# Designing a minibinder against a bacterial DUF2236 protein

An arginine projects from a helix near the C-terminal end of the target, a bacterial DUF2236 domain-containing protein. Leucines lie beside it, and a loop of prolines and more arginines follows. A 63-residue minibinder is modelled against this site. All structures and outcomes here are computed, so even plausible effects on binding remain predictions.

Target sequence: MQHPRRRGERAAYIAGLDPVHDCQEIGLLLACFEFPWDTQRALELALLRVFGVAKGTPLLVATGELLHRPQKRYDDTVLLLAEVLENGYDHPRGRAALRRINQQHHRHAIPNDEYLYTLSTFIFEPIRWNARFGWRPLTALECQATYALWREIGRRLGIRDIPTSYAAFEQFNLAYERAQFRYAADNHRLVLATRNLMLGWFLPRWLWPLGAPVIHALIDPPMLAAAGIAPAPRWLQRLAHGLLRARARLLARLPPRRQPRLLTQVSTRTYPRGYQIEALGADRGRPT

Starting binder: SFLEEFREFVNSDEDLDEEERELLKRAAEFLDEEFPEFFEFLFKKFGPRKLARIFRKFIPFIY

Here is the predicted structure of the unmutated complex.
Amino acid sequence: MQHPRRRGERAAYIAGLDPVHDCQEIGLLLACFEFPWDTQRALELALLRVFGVAKGTPLLVATGELLHRPQKRYDDTVLLLAEVLENGYDHPRGRAALRRINQQHHRHAIPNDEYLYTLSTFIFEPIRWNARFGWRPLTALECQATYALWREIGRRLGIRDIPTSYAAFEQFNLAYERAQFRYAADNHRLVLATRNLMLGWFLPRWLWPLGAPVIHALIDPPMLAAAGIAPAPRWLQRLAHGLLRARARLLARLPPRRQPRLLTQVSTRTYPRGYQIEALGADRGRPT
Amino acid sequence: SFLEEFREFVNSDEDLDEEERELLKRAAEFLDEEFPEFFEFLFKKFGPRKLARIFRKFIPFIY
Repeated sequence: MQHPRRRGERAAYIAGLDPVHDCQEIGLLLACFEFPWDTQRALELALLRVFGVAKGTPLLVATGELLHRPQKRYDDTVLLLAEVLENGYDHPRGRAALRRINQQHHRHAIPNDEYLYTLSTFIFEPIRWNARFGWRPLTALECQATYALWREIGRRLGIRDIPTSYAAFEQFNLAYERAQFRYAADNHRLVLATRNLMLGWFLPRWLWPLGAPVIHALIDPPMLAAAGIAPAPRWLQRLAHGLLRARARLLARLPPRRQPRLLTQVSTRTYPRGYQIEALGADRGRPT
Repeated sequence: SFLEEFREFVNSDEDLDEEERELLKRAAEFLDEEFPEFFEFLFKKFGPRKLARIFRKFIPFIY
């Protein structure tokens, strides 16, 4: 069922699949056909959310990549993950991407719990985003497939102690934030750098003071507090959320995508003429 | 109606493929149904050709 004519036909196809055995196919259909824009936005916000963990942000600042080369750091991360999700974690390209990610991780002694938390955000942030702003929420089967997919990716990344159920991993995700989100100046620096990168994709610099509160309106109070950012005015929160829900209603009426949106085949700002998987990430002698 | 004028323009435009025509028509139908004064404003301000061009550029960014 690769060319549905109506919204809902792909969801019906997915409903007949096995969430464990078919998790890679379901993941591809969700990220590249059903929710490409939403998945990309949710994963961007998931990566930003990691900056709420105060104990981890000094190392990220010290590497220099996020503050000094934010576009390259973003493009490298997106392309490495996209190679795994689009080609599969056992495909030669997906395996090459996982090896490159592992090489980058070995450059620093990041504790396992921080990797677990990051992995959990890739599962739960897209699910939570689509429940609020997607043209439909993910089904229970799709949620289980998302968990199974990222568990298999996490195992191949050497992440230990991955909870054995969706429910247990979600409890870990929520508890970790309650325990670890707190204000630090390095959180603030990283969030602003990432926010400004995002603003620069759409706005000239002189309009950034107007755009910044729009981004803040999409971030929940615990994360804003951890980043040292005041909440956006409530009218702006209502407007931003209302526009996203209106977008969701529009998408529900549009014909479904017939061609996938493949990030590995879209030009990036860092690599307009293409890339080699083995060259993504920080070079030898540079911080990650 | 403005919606029917937009549909007629989109159907007659030889530069659009069938998938683009369907997408543009459904977007206009959504705006006319949910935000009719806004659709009327846009149609009056830009006309059907320019409005279709705006939709072609905007919708992929959110789709």

That arginine is the target's R253. The binder's helix 2 runs past it, while the end of helix 4 and the terminal Y63 lie against neighbouring parts of the site. Each candidate is made from, and compared with, the best design so far.

## 1. What does F61H do in helix 4?

It makes little difference in silico and is not kept. The binder's F61 hydrogen-bonds to the target's W37 through its backbone, and histidine does the same. A main-chain bond can survive a change of side chain, which probably explains the tolerance.

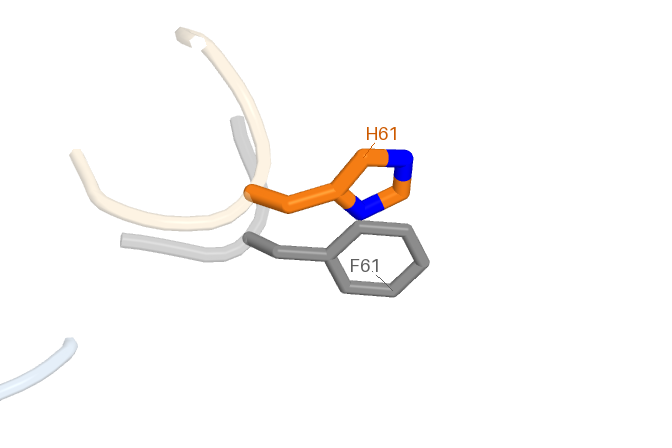
F61H, with no target residue close enough to draw; close-ups show old side chains in gray, new ones in orange and target residues in blue. Here and below, any dashes link polar atoms that lie close in one sampled model; a bond that most other predictions lack is treated as absent in the text.

## 2. How does E34Q fare in helix 2?

This candidate underperforms in silico. The binder's E34 forms a salt bridge with the target's R253, whereas glutamine finds no lasting contact. The two side chains are similar in size, so the missing negative charge is the likely cause.

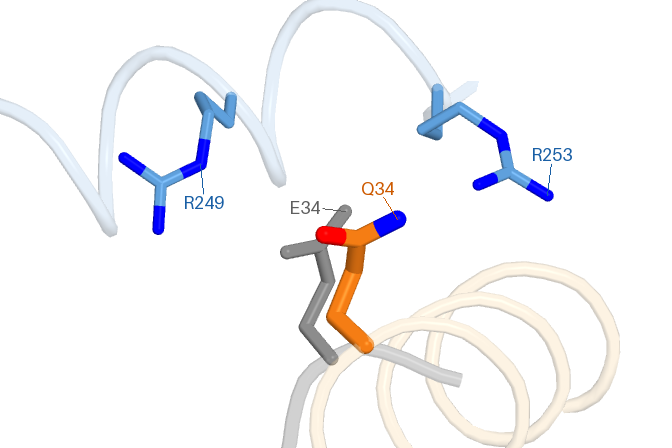
E34Q with the target's R249 and R253.

## 3. What happens with E33M, one position earlier?

It underperforms the starting design in silico. Methionine rests against the target's R253 but cannot make the salt bridge that E33 does. Nonpolar contact seems a poor substitute for charge pairing here.

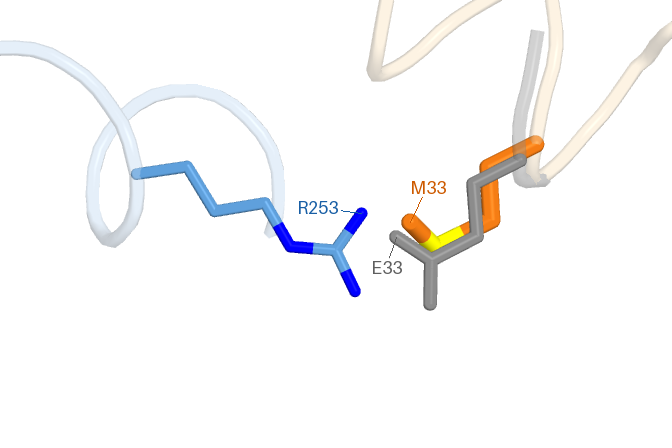
E33M beside the target's R253.

## 4. What comes of F30Y/E34Y?

The pair underperforms by a wide margin in silico, and no reliable binding pose emerges. Beforehand, the binder's F30 lies against the target's R249, L250 and R253, and E34 pairs with R253. One edit adds a hydroxyl to a packed ring and the other replaces an acid with a bulky aromatic; either or both could be responsible.

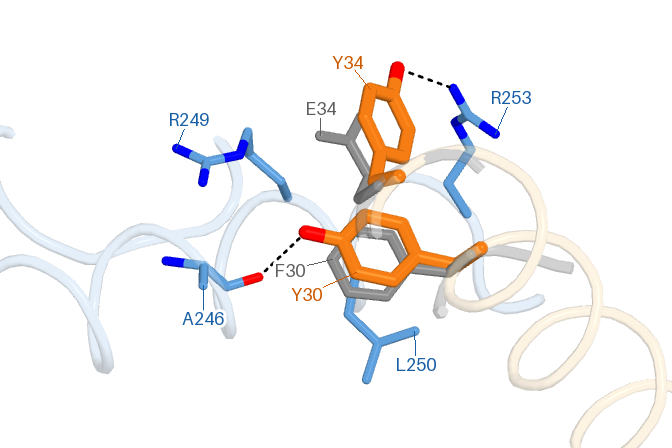
F30Y/E34Y with the target's A246, R249, L250 and R253.

## 5. What is the effect of A27M in helix 2?

It outperforms the starting design in silico and is carried forward. The binder's alanine only grazes the target's L250 and L254, while the longer methionine settles against L250, plausibly filling a hydrophobic gap. Elsewhere, the binder's F61 gains a backbone hydrogen bond to R247, I62 gains contact with L250, and Y63 with P255.

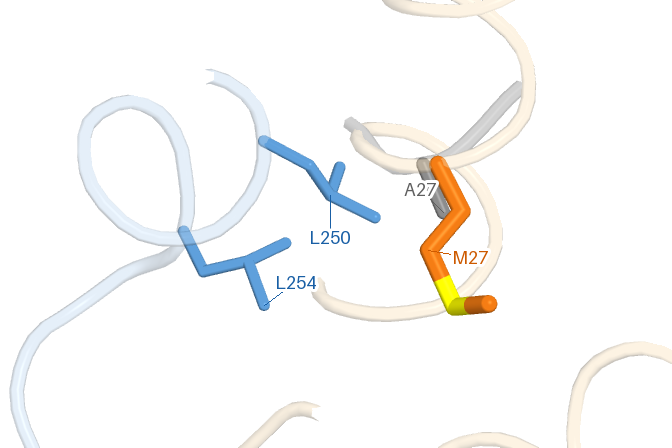
A27M with the target's L250 and L254.

## 6. Where does E22K leave the design?

In silico, it underperforms the best design so far. The binder's E22 leans on the target's P255, which lysine hardly reaches. Besides weakening that contact, the edit brings positive charge toward an arginine-rich surface, which may add to the cost.

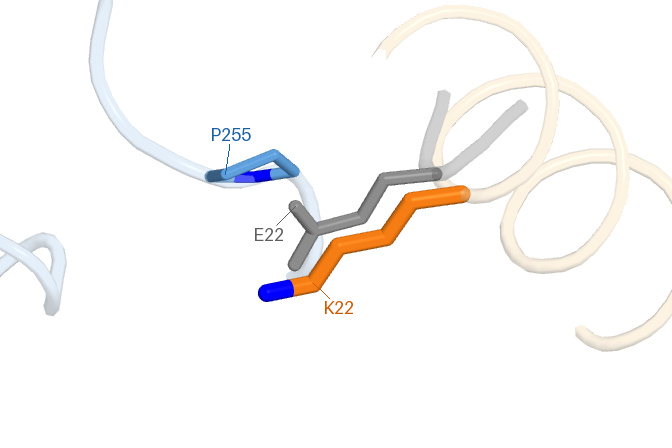
E22K beside the target's P255.

## 7. How do F30L/F61T perform together?

They underperform badly in silico. Leucine at binder position 30 touches the target's R253 and L254 but gives up R249 and L250, and the binder's R26 ends up near the like-charged R253. Threonine keeps the backbone bonds to W37 and R247 but loses the contact F61 has with the target's F202 in this design. The damage cannot be assigned to one edit.

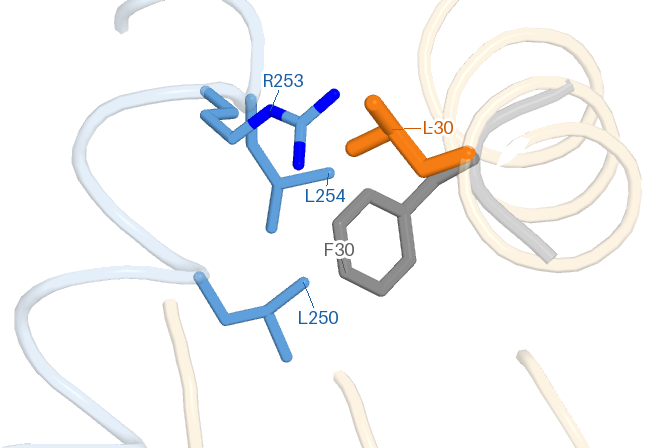
F30L with the target's L250, R253 and L254, the old binder superimposed on the new pose.

## 8. What about I62Q in helix 4?

This edit underperforms severely in silico, leaving the binder's placement uncertain. The binder's I62 nestles against the target's R247 and L250, and its backbone hydrogen-bonds to R247. A branched hydrocarbon suits a leucine and the aliphatic stem of an arginine, so a polar amide probably fits poorly there.

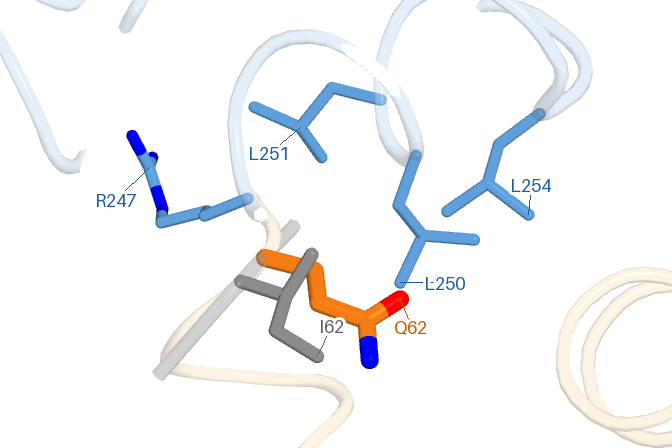
I62Q with the target's R247, L250, L251 and L254.

## 9. What does E22D/R26H bring?

The candidate underperforms in silico. The shorter aspartate scarcely meets the target's P255. Histidine still lies against L254 and P255 but lacks R26's hydrogen bond to the backbone of R253, and the binder's Y63 also loses contact with P255. Both edits shorten a side chain, so lost reach is a reasonable explanation, though their shares are unknown.

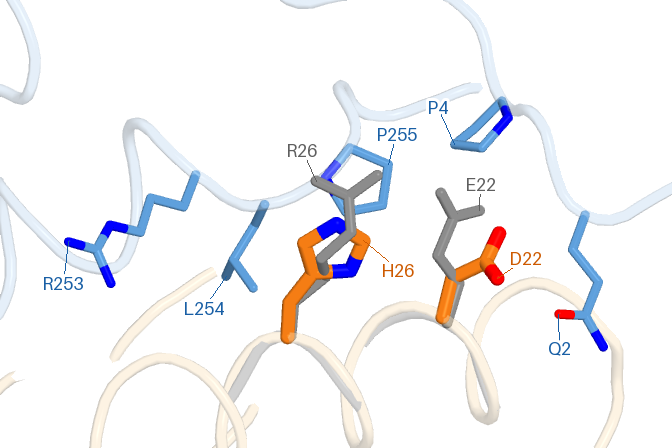
E22D/R26H with the target's Q2, P4, R253, L254 and P255.

## 10. How does E19Y turn out, early in helix 2?

It outperforms the best design so far in silico and takes its place. The binder's E19 has no consistent partner, whereas tyrosine lies against the target's P255 and R258 and hydrogen-bonds to the backbone of P256. Aromatic rings pair well with proline and arginine, and the binder's D17 also gains a salt bridge with R258.

These gains apparently outweigh the loss of F61's backbone bond to R247 and of Y63's packing on P255 and bond to the P256 backbone.

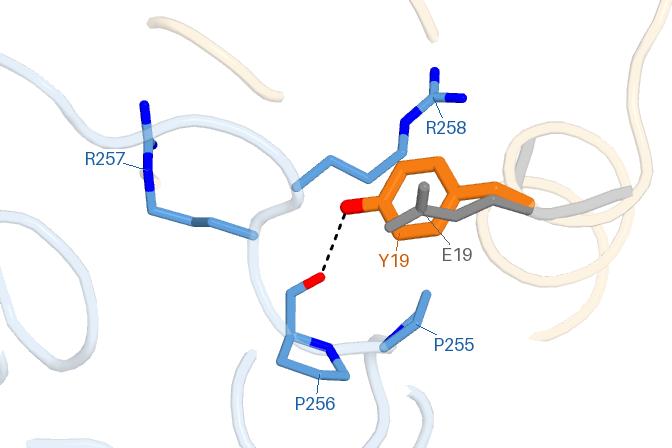
E19Y with the target's P255, P256, R257 and R258, the old binder superimposed on the new pose.

## 11. What follows from F30I?

Isoleucine underperforms phenylalanine in silico. The ring spans the target's A246, R249, L250 and R253; isoleucine keeps the last two and shifts toward L254. The binder's D17 and E34 lose their salt bridges to R258 and R249 respectively, Y19 leaves P255, and R26 approaches the like-charged R253.

New contacts from R26 to P255 and from the F61 backbone to R247 do not compensate. Hydrophobicity alone seems insufficient at position 30.

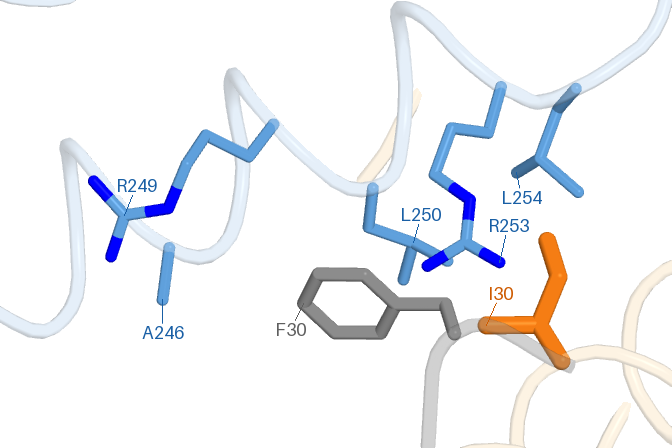
F30I with the target's A246, R249, L250, R253 and L254.

## 12. What is the result of E33D/F61A?

Together they outperform the best design so far in silico, and both are carried forward. Aspartate keeps the salt bridge with the target's R253 and now packs against it too, while alanine preserves the backbone bond to W37. A snugger fit at R253 may help, but neither edit is tested alone, so the credit belongs to the pair.

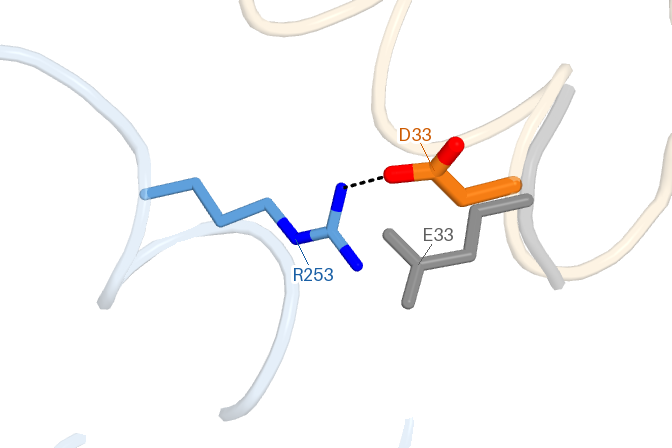
E33D beside the target's R253.

## 13. How does F30N compare?

It underperforms heavily in silico. Asparagine touches the target's L250 and R253 and even hydrogen-bonds to R253, but it no longer covers A246 or R249. The binder's E34 also loses its salt bridge with R253. A new hydrogen bond apparently cannot replace the ring's broad surface.

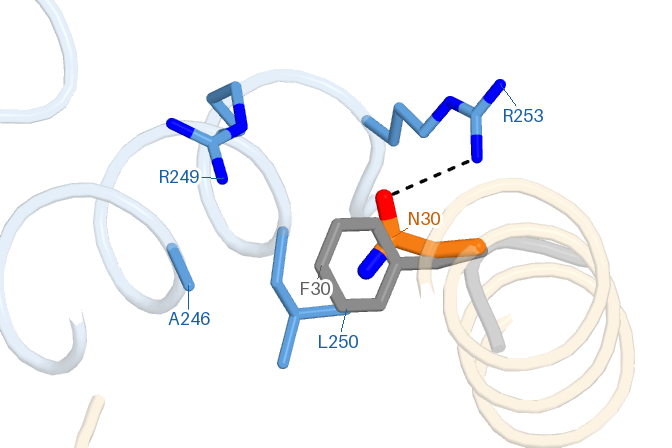
F30N with the target's A246, R249, L250 and R253.

## 14. What does E40K/Y63R do in helix 3 and at the C-terminus?

The candidate comes out about level in silico and is not adopted. Binder position 40 has no stable target contact either way. Arginine at 63 retains packing on the target's L251 and R257 and a bond to the P255 backbone, but drops tyrosine's contacts with R7 and L254 and puts like charge beside R257. The contacts do not explain why this costs so little.

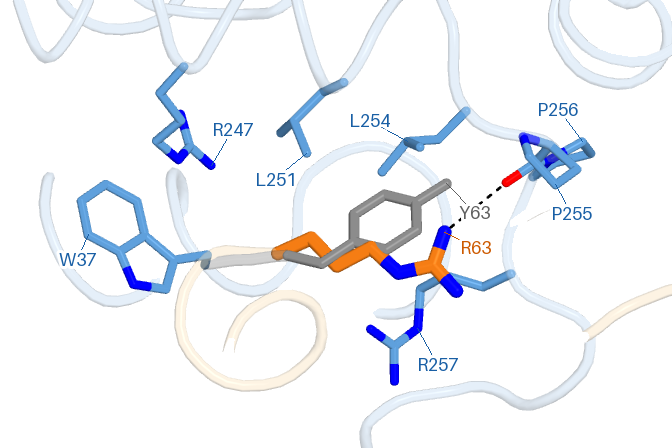
Y63R with the target's W37, R247, L251, L254, P255, P256 and R257.

## 15. And L16Y/R21K, in a loop and helix 2?

In silico, performance is essentially unchanged, and the edits are set aside. Neither binder position engages the target persistently, before or after, which fits the neutral result.

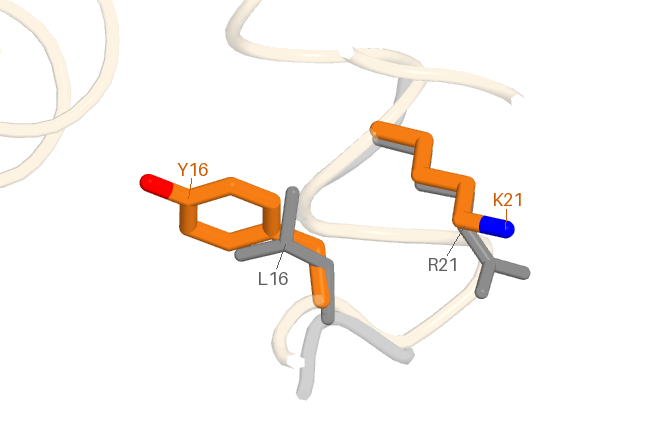
L16Y/R21K, with no target residue close enough to draw.

## 16. What happens with I62T/Y63Q?

This pair underperforms drastically in silico, with no trustworthy pose. It replaces the binder's I62, which rests on the target's R247, and Y63, which contacts R7, L251, L254, P255 and R257. The result with I62Q makes a polar residue at 62 a suspect, but Y63Q may contribute too.

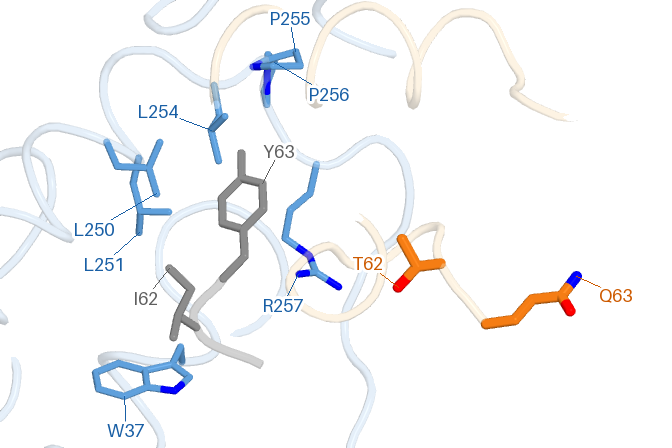
I62T/Y63Q with the target's W37, L250, L251, L254, P255, P256 and R257, the variant superimposed on the earlier design's pose.

## The final design

The best design overall comes from candidate 12 and carries E19Y/A27M/E33D/F61A. It outperforms the start by a large margin in silico, with a confidently predicted interface.

Final binder: SFLEEFREFVNSDEDLDEYERELLKRMAEFLDDEFPEFFEFLFKKFGPRKLARIFRKFIPAIY

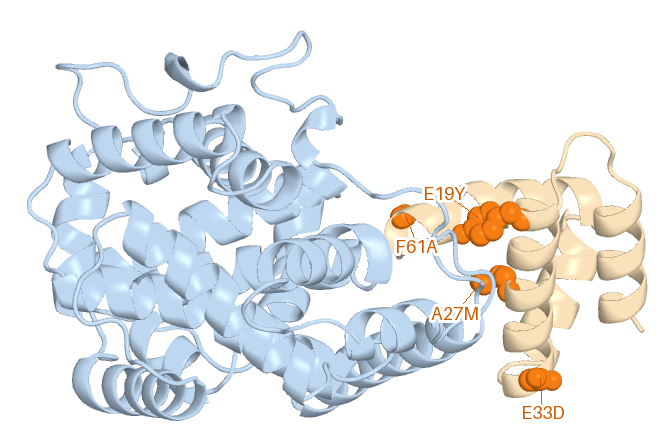
The final complex, with the target in pale blue, the binder in pale orange and side chains that differ from the start as orange spheres.

## What does this target want from a binder?

The predictions favor a hydrophobic centre flanked by acids. Phenylalanine at binder position 30 covers the target's A246, R249, L250 and R253, methionine at 27 reaches L250, and isoleucine at 62 sits against R247. Acids at 33 and 34 pair with R253, and E34 also with R249.

Along the target's proline-rich loop, the predictions favor tyrosine at binder position 19, with D17 meeting R258 and with E22 and R26 left in place. Y63 makes broad contacts, though arginine is tolerated there alongside E40K. Position 61 binds mainly through its backbone in the models and accepts histidine or, with E33D, alanine.

The predictions argue against smaller side chains at 30, polar ones at 62, neutral replacements at 33 or 34, and lysine at 22.